A binding site made largely of β-strands poses a mixed chemical problem. Backbone amides and carbonyls need precisely placed partners, while hydrophobic and charged side chains lie close together and need different neighbors. Such a site on the copper binding protein CusF from Fulvimarina manganoxydans was the target of an 89-residue minibinder. All structures and effects on binding described here were computed, not observed.

The target sequence, possibly one domain of the protein, was: MTRRFTGRRAVLLALALLVGGAGSSSAQTRDASAAASIAVSPRDDGLTLIGKAHALTNAEGQARMIVTKTGLSGRVSTTQGGEFALAAGESADVATVGLSTSPGDRLTVDLTLTSGERVLSTSRLTIDE

The starting binder was: MSERRFLADKDVSNELVVIDEDGYERLRLERNPETGGLELHRAAAPMDPDLALAALEIFREALEANGLDTPEVRRKVEEVRRRIEAERQ

Structure prediction before any mutation:
Amino acid sequence: MTRRFTGRRAVLLALALLVGGAGSSSAQTRDASAAASIAVSPRDDGLTLIGKAHALTNAEGQARMIVTKTGLSGRVSTTQGGEFALAAGESADVATVGLSTSPGDRLTVDLTLTSGERVLSTSRLTIDE
Amino acid sequence: MSERRFLADKDVSNELVVIDEDGYERLRLERNPETGGLELHRAAAPMDPDLALAALEIFREALEANGLDTPEVRRKVEEVRRRIEAERQ
């Protein structure tokens, strides 16, 4: 009859930690998942405003872009949005608004990216004509 | 000359804010119209440096596309990049 100590091993503990770590990793989101930006293009009579979502990690949610113009003719506000589902490193246009502008107008553009009730990112652009 | 500078003669402010899953602001990048410079505001517990660098590049590209990337902005972007990279240590 021979006894051998099977090297009962810290390796088994390491494997258990690996499994636990994988589960914890899947339940844990990192710092941030998305970044918002606003692009502006000229038009004959004003501007085209494009809201963009950029995935820093895999990200999905909704975008809402609110454009407010204040000028001599008063105040105008418009809202556009869309859904996005992006892999890390991908980007998408999530809102497009065209509007007329005149000298003296002030434009404020607010883009918000959300997932459920969580805000992921915001961007703001203001332009004084 | 390039048509891509149509905002350069206007008073423009631009801001990007990144928020974590707990609702805390981790990063805020602002182009300030009064100074013409770029400002970085950080939370006490900053985000993953690689994600912060990605967000900085997104903001830089947005400024460039809108004709707002002055030499001062470019210098400040580089300063901000170096500060974020130092946090990898």

In the starting model, the binder's first strand paired with the target strand from Leu120 to Asp128, and a binder helix lay against Ile38, Val40, His54 and Leu56. Below, three-letter names denote target residues unless assigned to the binder. A script chose the edits, and each design was compared with the best so far, called the reference.

The first design changed phenylalanine 6 to proline and isoleucine 58 to valine. The phenylalanine had covered Val40, Ser41, Pro42 and Leu47, and the isoleucine had rested against His54. Computed binding was essentially unchanged. Proline only grazed Val40, while valine met both Ala35 and His54, suggesting that neither larger side chain was essential.

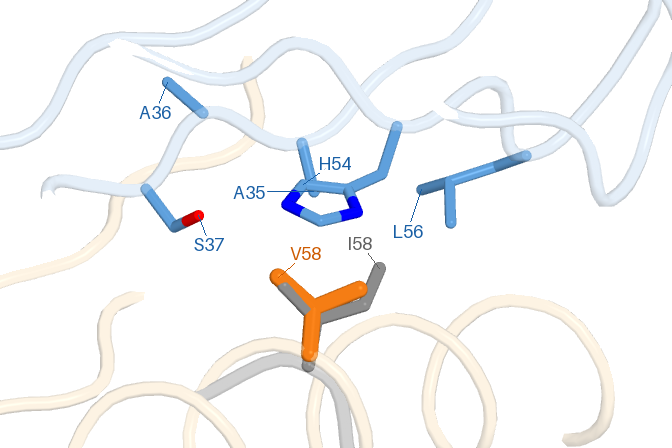
Isoleucine 58 to valine near Ala35 and His54, with the old side chain gray, the new one orange and target residues blue. Only one of the repeated predictions is pictured each time, with dashes for its possible hydrogen bonds; only those that persist from model to model count as bonds in the text.

The second design combined lysine 10 to arginine, glutamate 21 to threonine and isoleucine 58 to threonine. The lysine had formed a salt bridge with Glu129, the glutamate had brushed Thr29, Asp31 and Arg118, and the isoleucine had met His54. It ranked far worse. The binder could not be placed reliably, so no contacts were available to explain why.

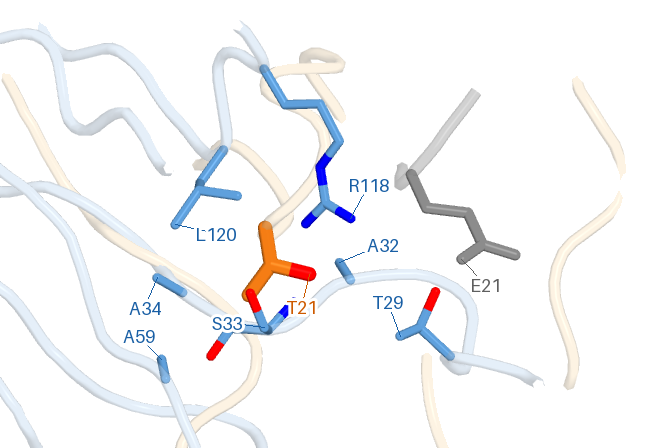
Glutamate 21 to threonine near Thr29 and Arg118, with the variant laid onto the earlier pose.

Next came valine 18 to glutamate and alanine 55 to serine, at positions that had touched Ala32 and, lightly, Leu56. Computed binding fell steeply, again without a trustworthy pose. Burying a carboxylate among small nonpolar groups may have been costly, although the serine could also have contributed.

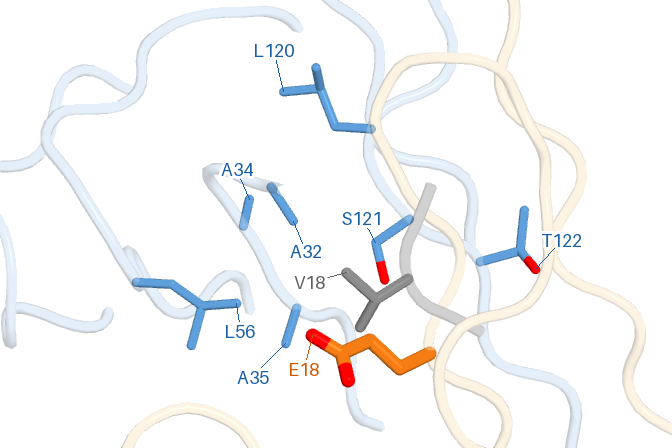
Valine 18 to glutamate near Ala32, Ala35 and Leu120, with the variant laid onto the earlier pose.

The fourth design changed valine 17 to isoleucine, glutamate 21 to lysine and leucine 51 to glutamine. The valine's backbone had bonded to Ser121 and Thr122, the glutamate had skimmed Thr29, Asp31 and Arg118, and the leucine had leaned on Leu56 and Thr57. Together the edits were predicted to impair binding severely. The binder moved elsewhere, pairing with Ser73 and Ser77; losing the leucine's hydrophobic contact was one possible cause.

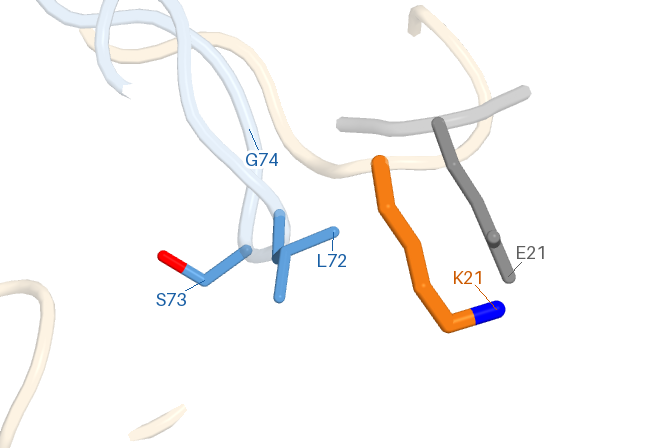
Glutamate 21 to lysine beside Leu72, Ser73 and Gly74, with the old binder laid onto the new pose.

Three strand edits followed: aspartate 11 to lysine, asparagine 14 to leucine and isoleucine 19 to arginine. The aspartate had paired with Asp128 despite their like charges, the asparagine had touched Leu125, and the isoleucine had met Val119 and bonded to the Leu120 backbone. This design was predicted to bind better and became the reference. Those contacts persisted without the like-charge pairing, and the binder's Glu21 gained a backbone bond to Arg30. Relief of repulsion and a hydrophobic partner for Leu125 were both plausible reasons.

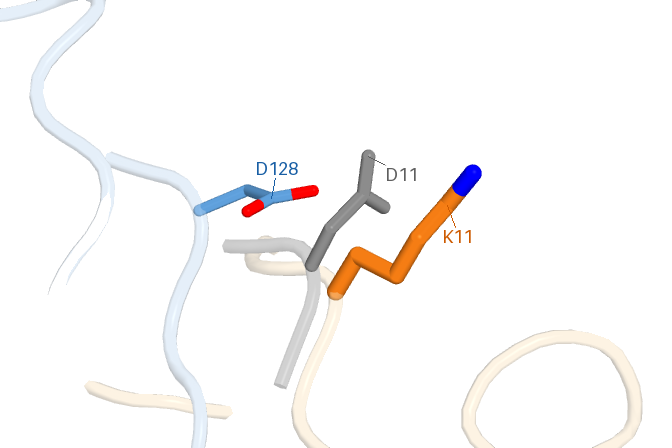
Aspartate 11 to lysine beside Asp128.

The sixth design carried glutamate 15 to aspartate, arginine 26 to methionine and alanine 62 to proline. The glutamate had bonded through its backbone to Ser123 and Arg124, the arginine had no steady partner, and the alanine had grazed Ser37 and Ile38. It ranked level with the reference. Aspartate added a hydrogen bond to the Arg124 backbone, perhaps offsetting bonds lost at Arg30 and Asp31.

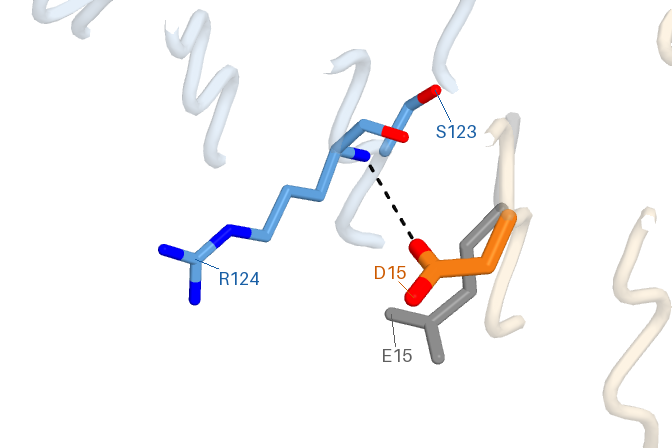
Glutamate 15 to aspartate beside Ser123 and Arg124.

The seventh changed methionine 1 to glutamate, arginine 19 to tyrosine and methionine 47 to proline. Methionine 1 had no lasting contact, the arginine had engaged Val119 and Leu120, and methionine 47 had brushed Asp31, Ala32 and Leu56. Computed binding went down. Tyrosine extended its contact to Ser121, but proline lost touch with the target and the binder's Leu51 left Thr57. The proline may have disturbed the loop leading into the helix.

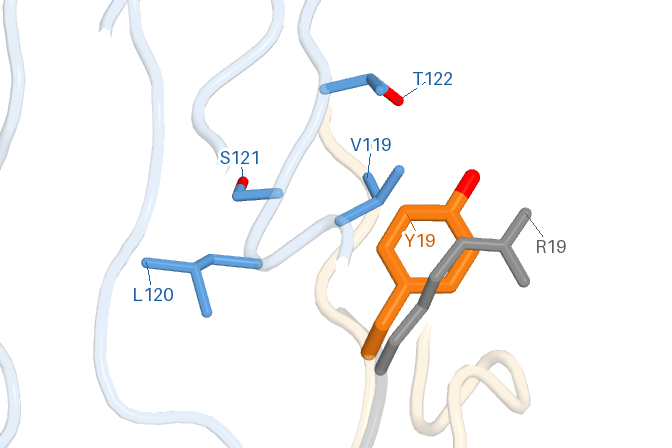
Arginine 19 to tyrosine along Val119, Leu120 and Ser121.

Leucine 14 to valine and leucine 16 to methionine then altered the residues facing Leu125 and the Ala35–Ala36 pair, respectively. Predicted binding held steady. Valine only skimmed Arg124 and Leu125, and methionine kept Ala35 alone, so close packing there appeared dispensable.

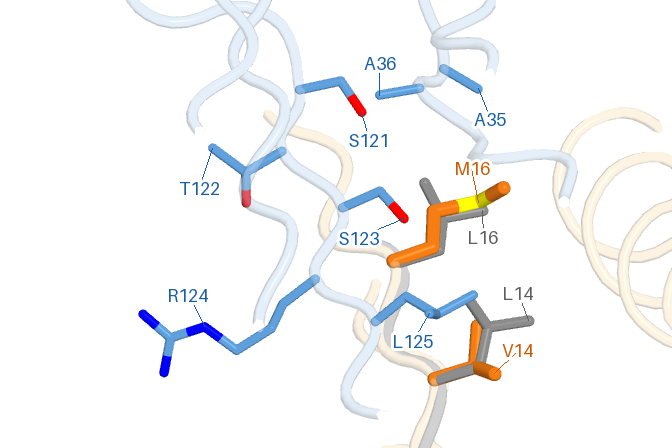
Leucine 16 to methionine and leucine 14 to valine near Ala35, Ala36 and Leu125.

The ninth design introduced arginine 4 to asparagine, arginine 26 to lysine and alanine 65 to glutamate. Of the old residues, only arginine 4 had a steady partner, Pro42. The design ranked better and replaced the reference. Asparagine lightly touched Val40, lysine remained free, and glutamate lay against Ala39 and formed a salt bridge with Lys52. That new reach from the helix may have helped, though it was not tested alone.

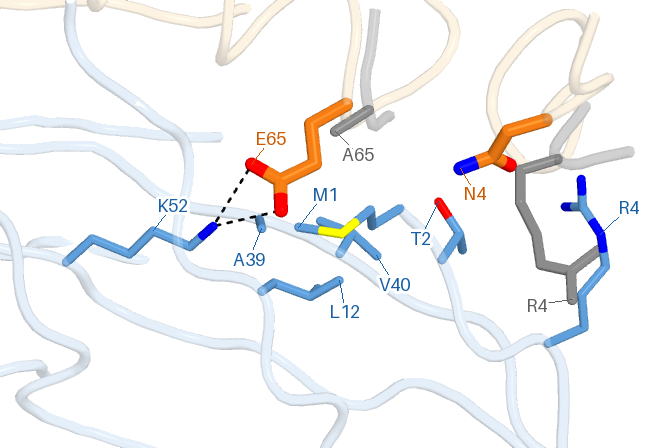
Arginine 4 to asparagine and alanine 65 to glutamate, with Ala39, Val40 and Lys52 among the target residues.

The tenth paired methionine 47 to histidine with asparagine 66 to histidine. The methionine had lain loosely by Asp31, Ala32 and Leu56, whereas the asparagine had touched Ala39 and hydrogen-bonded to the backbone of Ile38 and Val40. It was predicted to bind far worse. The pose shifted, histidine 47 found no partner, and histidine 66 touched Ala39 and Val40 without those bonds. An amide can donate and accept hydrogen bonds along a strand edge in a geometry the ring probably could not match.

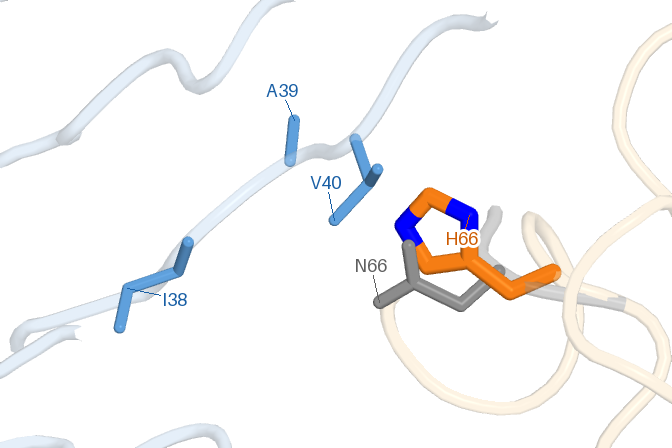
Asparagine 66 to histidine beside Ile38, Ala39 and Val40, with the old binder laid onto the new pose.

Next were glutamate 21 to aspartate, tyrosine 24 to histidine and glutamate 65 to tryptophan. Glutamate 21 had met Thr29 and Arg30, the tyrosine had no stable contact, and glutamate 65 had engaged Ala39 and Lys52. The ranking hardly moved. Aspartate kept the Arg30 backbone bond and gained a salt bridge with Arg118, possibly compensating for tryptophan, which retained only Ala39.

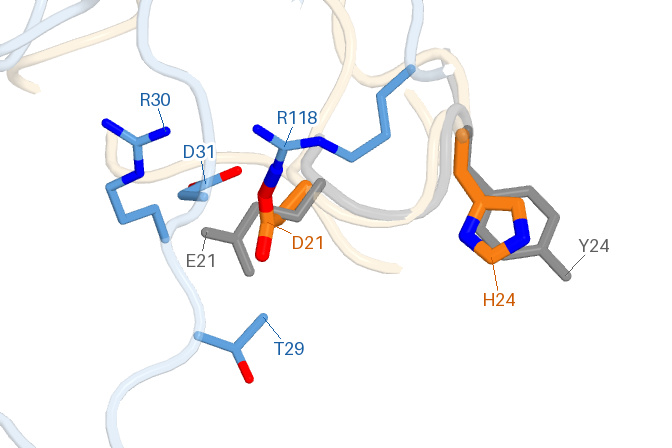
Glutamate 21 to aspartate and tyrosine 24 to histidine near Arg30 and Arg118.

The twelfth design changed asparagine 4 to proline, lysine 11 to aspartate and methionine 47 to aspartate. The asparagine had grazed Val40, the lysine had paired with the Asp128 backbone, and the methionine had skimmed Asp31, Ala32 and Leu56. These edits were predicted to impair binding. The pose shifted, positions 4 and 47 lost contact, and like charges again met at Asp128, consistent with a penalty for an acid at position 11.

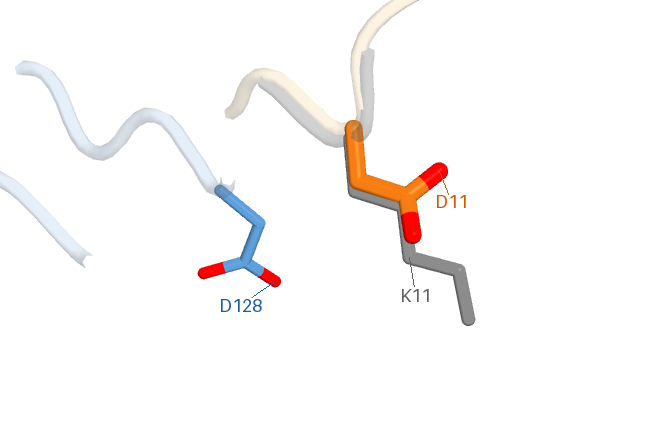
Lysine 11 to aspartate beside Asp128.

Lysine 10 to glutamine, isoleucine 58 to threonine and glutamate 65 to lysine came next. The old residues had contacted Ile127 and Glu129, Ala35 and His54, and Ala39 and Lys52, respectively. Computed binding stayed about the same. Glutamine kept Ile127, threonine kept both partners, and the new lysine sat near the like-charged Lys52. The Lys52 salt bridge thus seemed optional, and threonine 58 alone probably did not explain the second design's result.

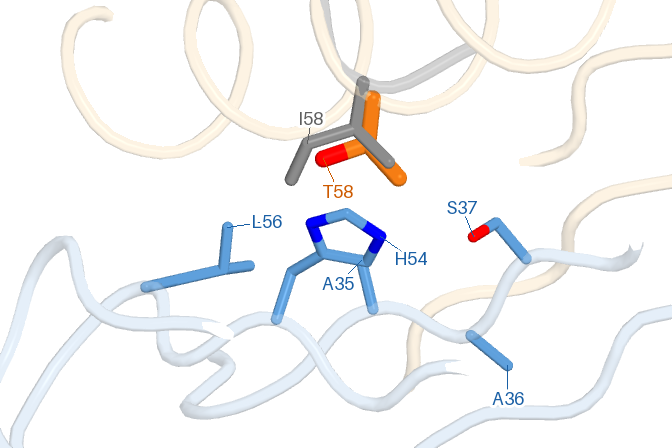
Isoleucine 58 to threonine near Ala35 and His54.

The fourteenth design combined phenylalanine 6 to alanine, lysine 11 to proline and arginine 19 to leucine. The phenylalanine had covered Val40, Pro42 and Leu47, the lysine had paired with Asp128, and the arginine had engaged Val119 and Leu120. It ranked alongside the reference. Alanine retained Pro42, proline preserved the Asp128 backbone bond, and leucine additionally reached Ser121. Neither position 11 nor 19 appeared to need a positive charge.

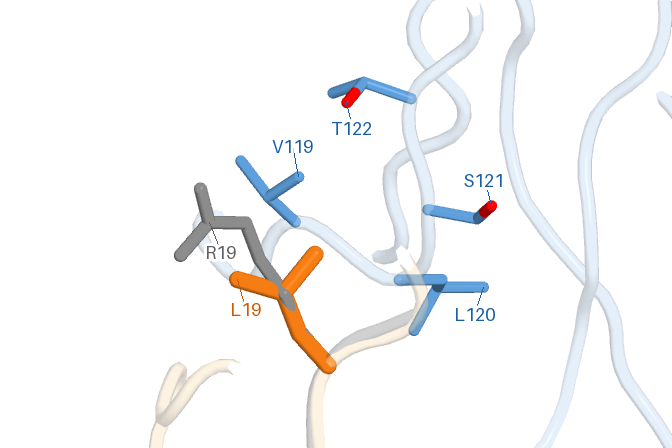
Arginine 19 to leucine along Val119, Leu120 and Ser121.

The fifteenth changed valine 12 to glutamine, serine 13 to valine and aspartate 20 to glutamate, whose predecessors had met Ile127, Thr126, and Arg30 with Asp31, respectively. No clear change in binding was predicted. The pose shifted and glutamate only brushed Arg118, but positions 12 and 13 both bonded to Thr126 through their backbones, which may have offset the lost side-chain contacts.

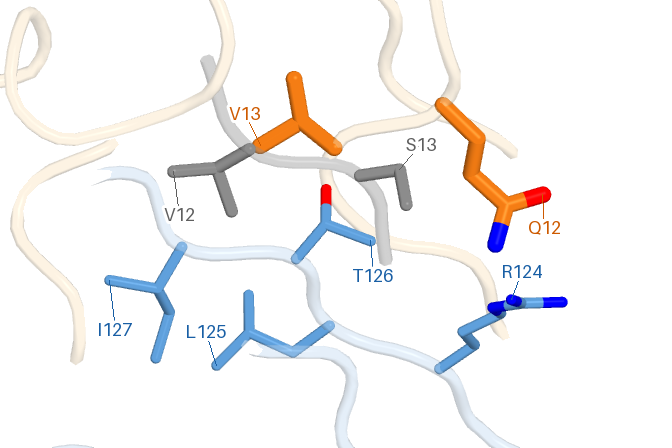
Serine 13 to valine and valine 12 to glutamine beside Thr126 and Ile127.

Phenylalanine 6 to valine and leucine 16 to histidine were then made together. The phenylalanine had covered Val40, Pro42 and Leu47, and the leucine had rested on Ala35 and Ala36. Computed binding went up, and this design became the reference. Valine kept Val40 and Pro42, while histidine touched Ser37 and hydrogen-bonded to Ser123 and the Ala36 backbone. Since earlier designs with smaller residues at position 6 had ranked level, histidine's bridging of two target strands was the likelier, though unisolated, cause.

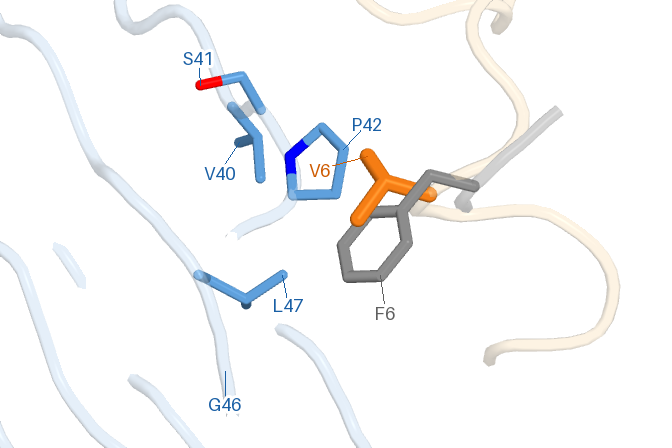
Phenylalanine 6 to valine near Val40, Pro42 and Leu47.

The seventeenth design carried glutamate 15 to aspartate, glutamate 21 to arginine and aspartate 48 to asparagine. The old residues had bonded through their backbones to Arg124, Arg30 and Asp31, respectively, and glutamate 21 had also touched Thr29. It was predicted to bind about as well as the reference. Those bonds survived, presumably because they depended little on the side chains, and arginine added one to Ser33.

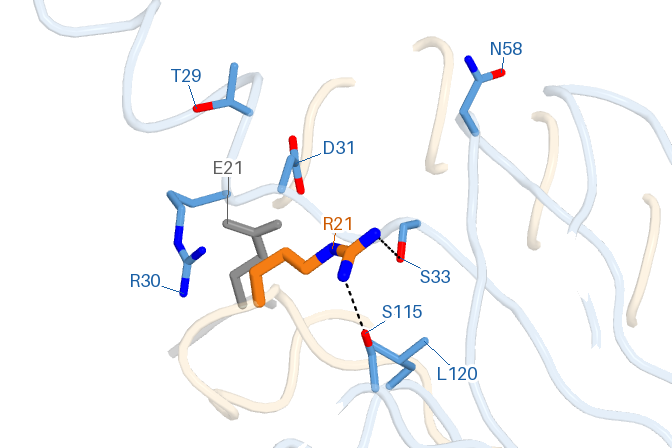
Glutamate 21 to arginine near Arg30 and Ser33.

The best design overall was the sixteenth, which also carried the edits of the fifth and ninth. It ranked far better than the start, and its interface was predicted with confidence.

Its sequence was: MSENRVLADKKVSLEHVVRDEDGYEKLRLERNPETGGLELHRAAAPMDPDLALAALEIFREALEENGLDTPEVRRKVEEVRRRIEAERQ

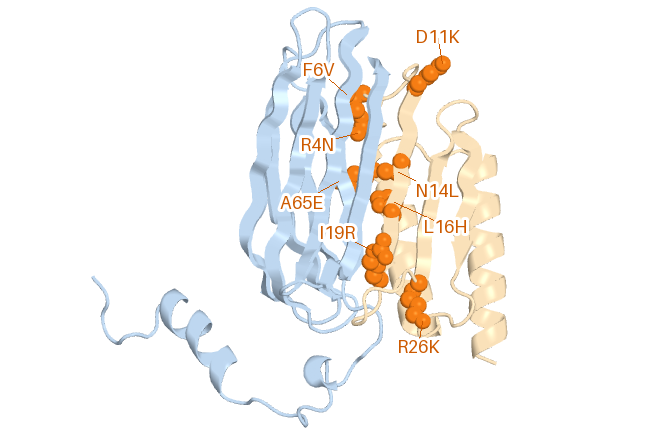
The final complex, with the target pale blue, the binder pale orange and side chains differing from the start as orange spheres.

Overall, the predictions favored a binder strand, positions 11 to 19, paired with the target from Asp128 to Leu120, with a further backbone bond from position 21 to Arg30. They favored a non-acidic residue at 11, a nonpolar one at 14 facing Leu125, histidine at 16 between Ala36 and Ser123, and valine at 18 against Ala35. On the helix, they favored leucine at 51 against Leu56 and asparagine at 66 for the backbone of Ile38 and Val40. Positions 6, 58 and 65 tolerated varied side chains. The edits to avoid, with the caveat that none was tested alone, were acids at 11 or 18, glutamine at 51, histidine at 66, and replacement of methionine 47 by proline, histidine or aspartate.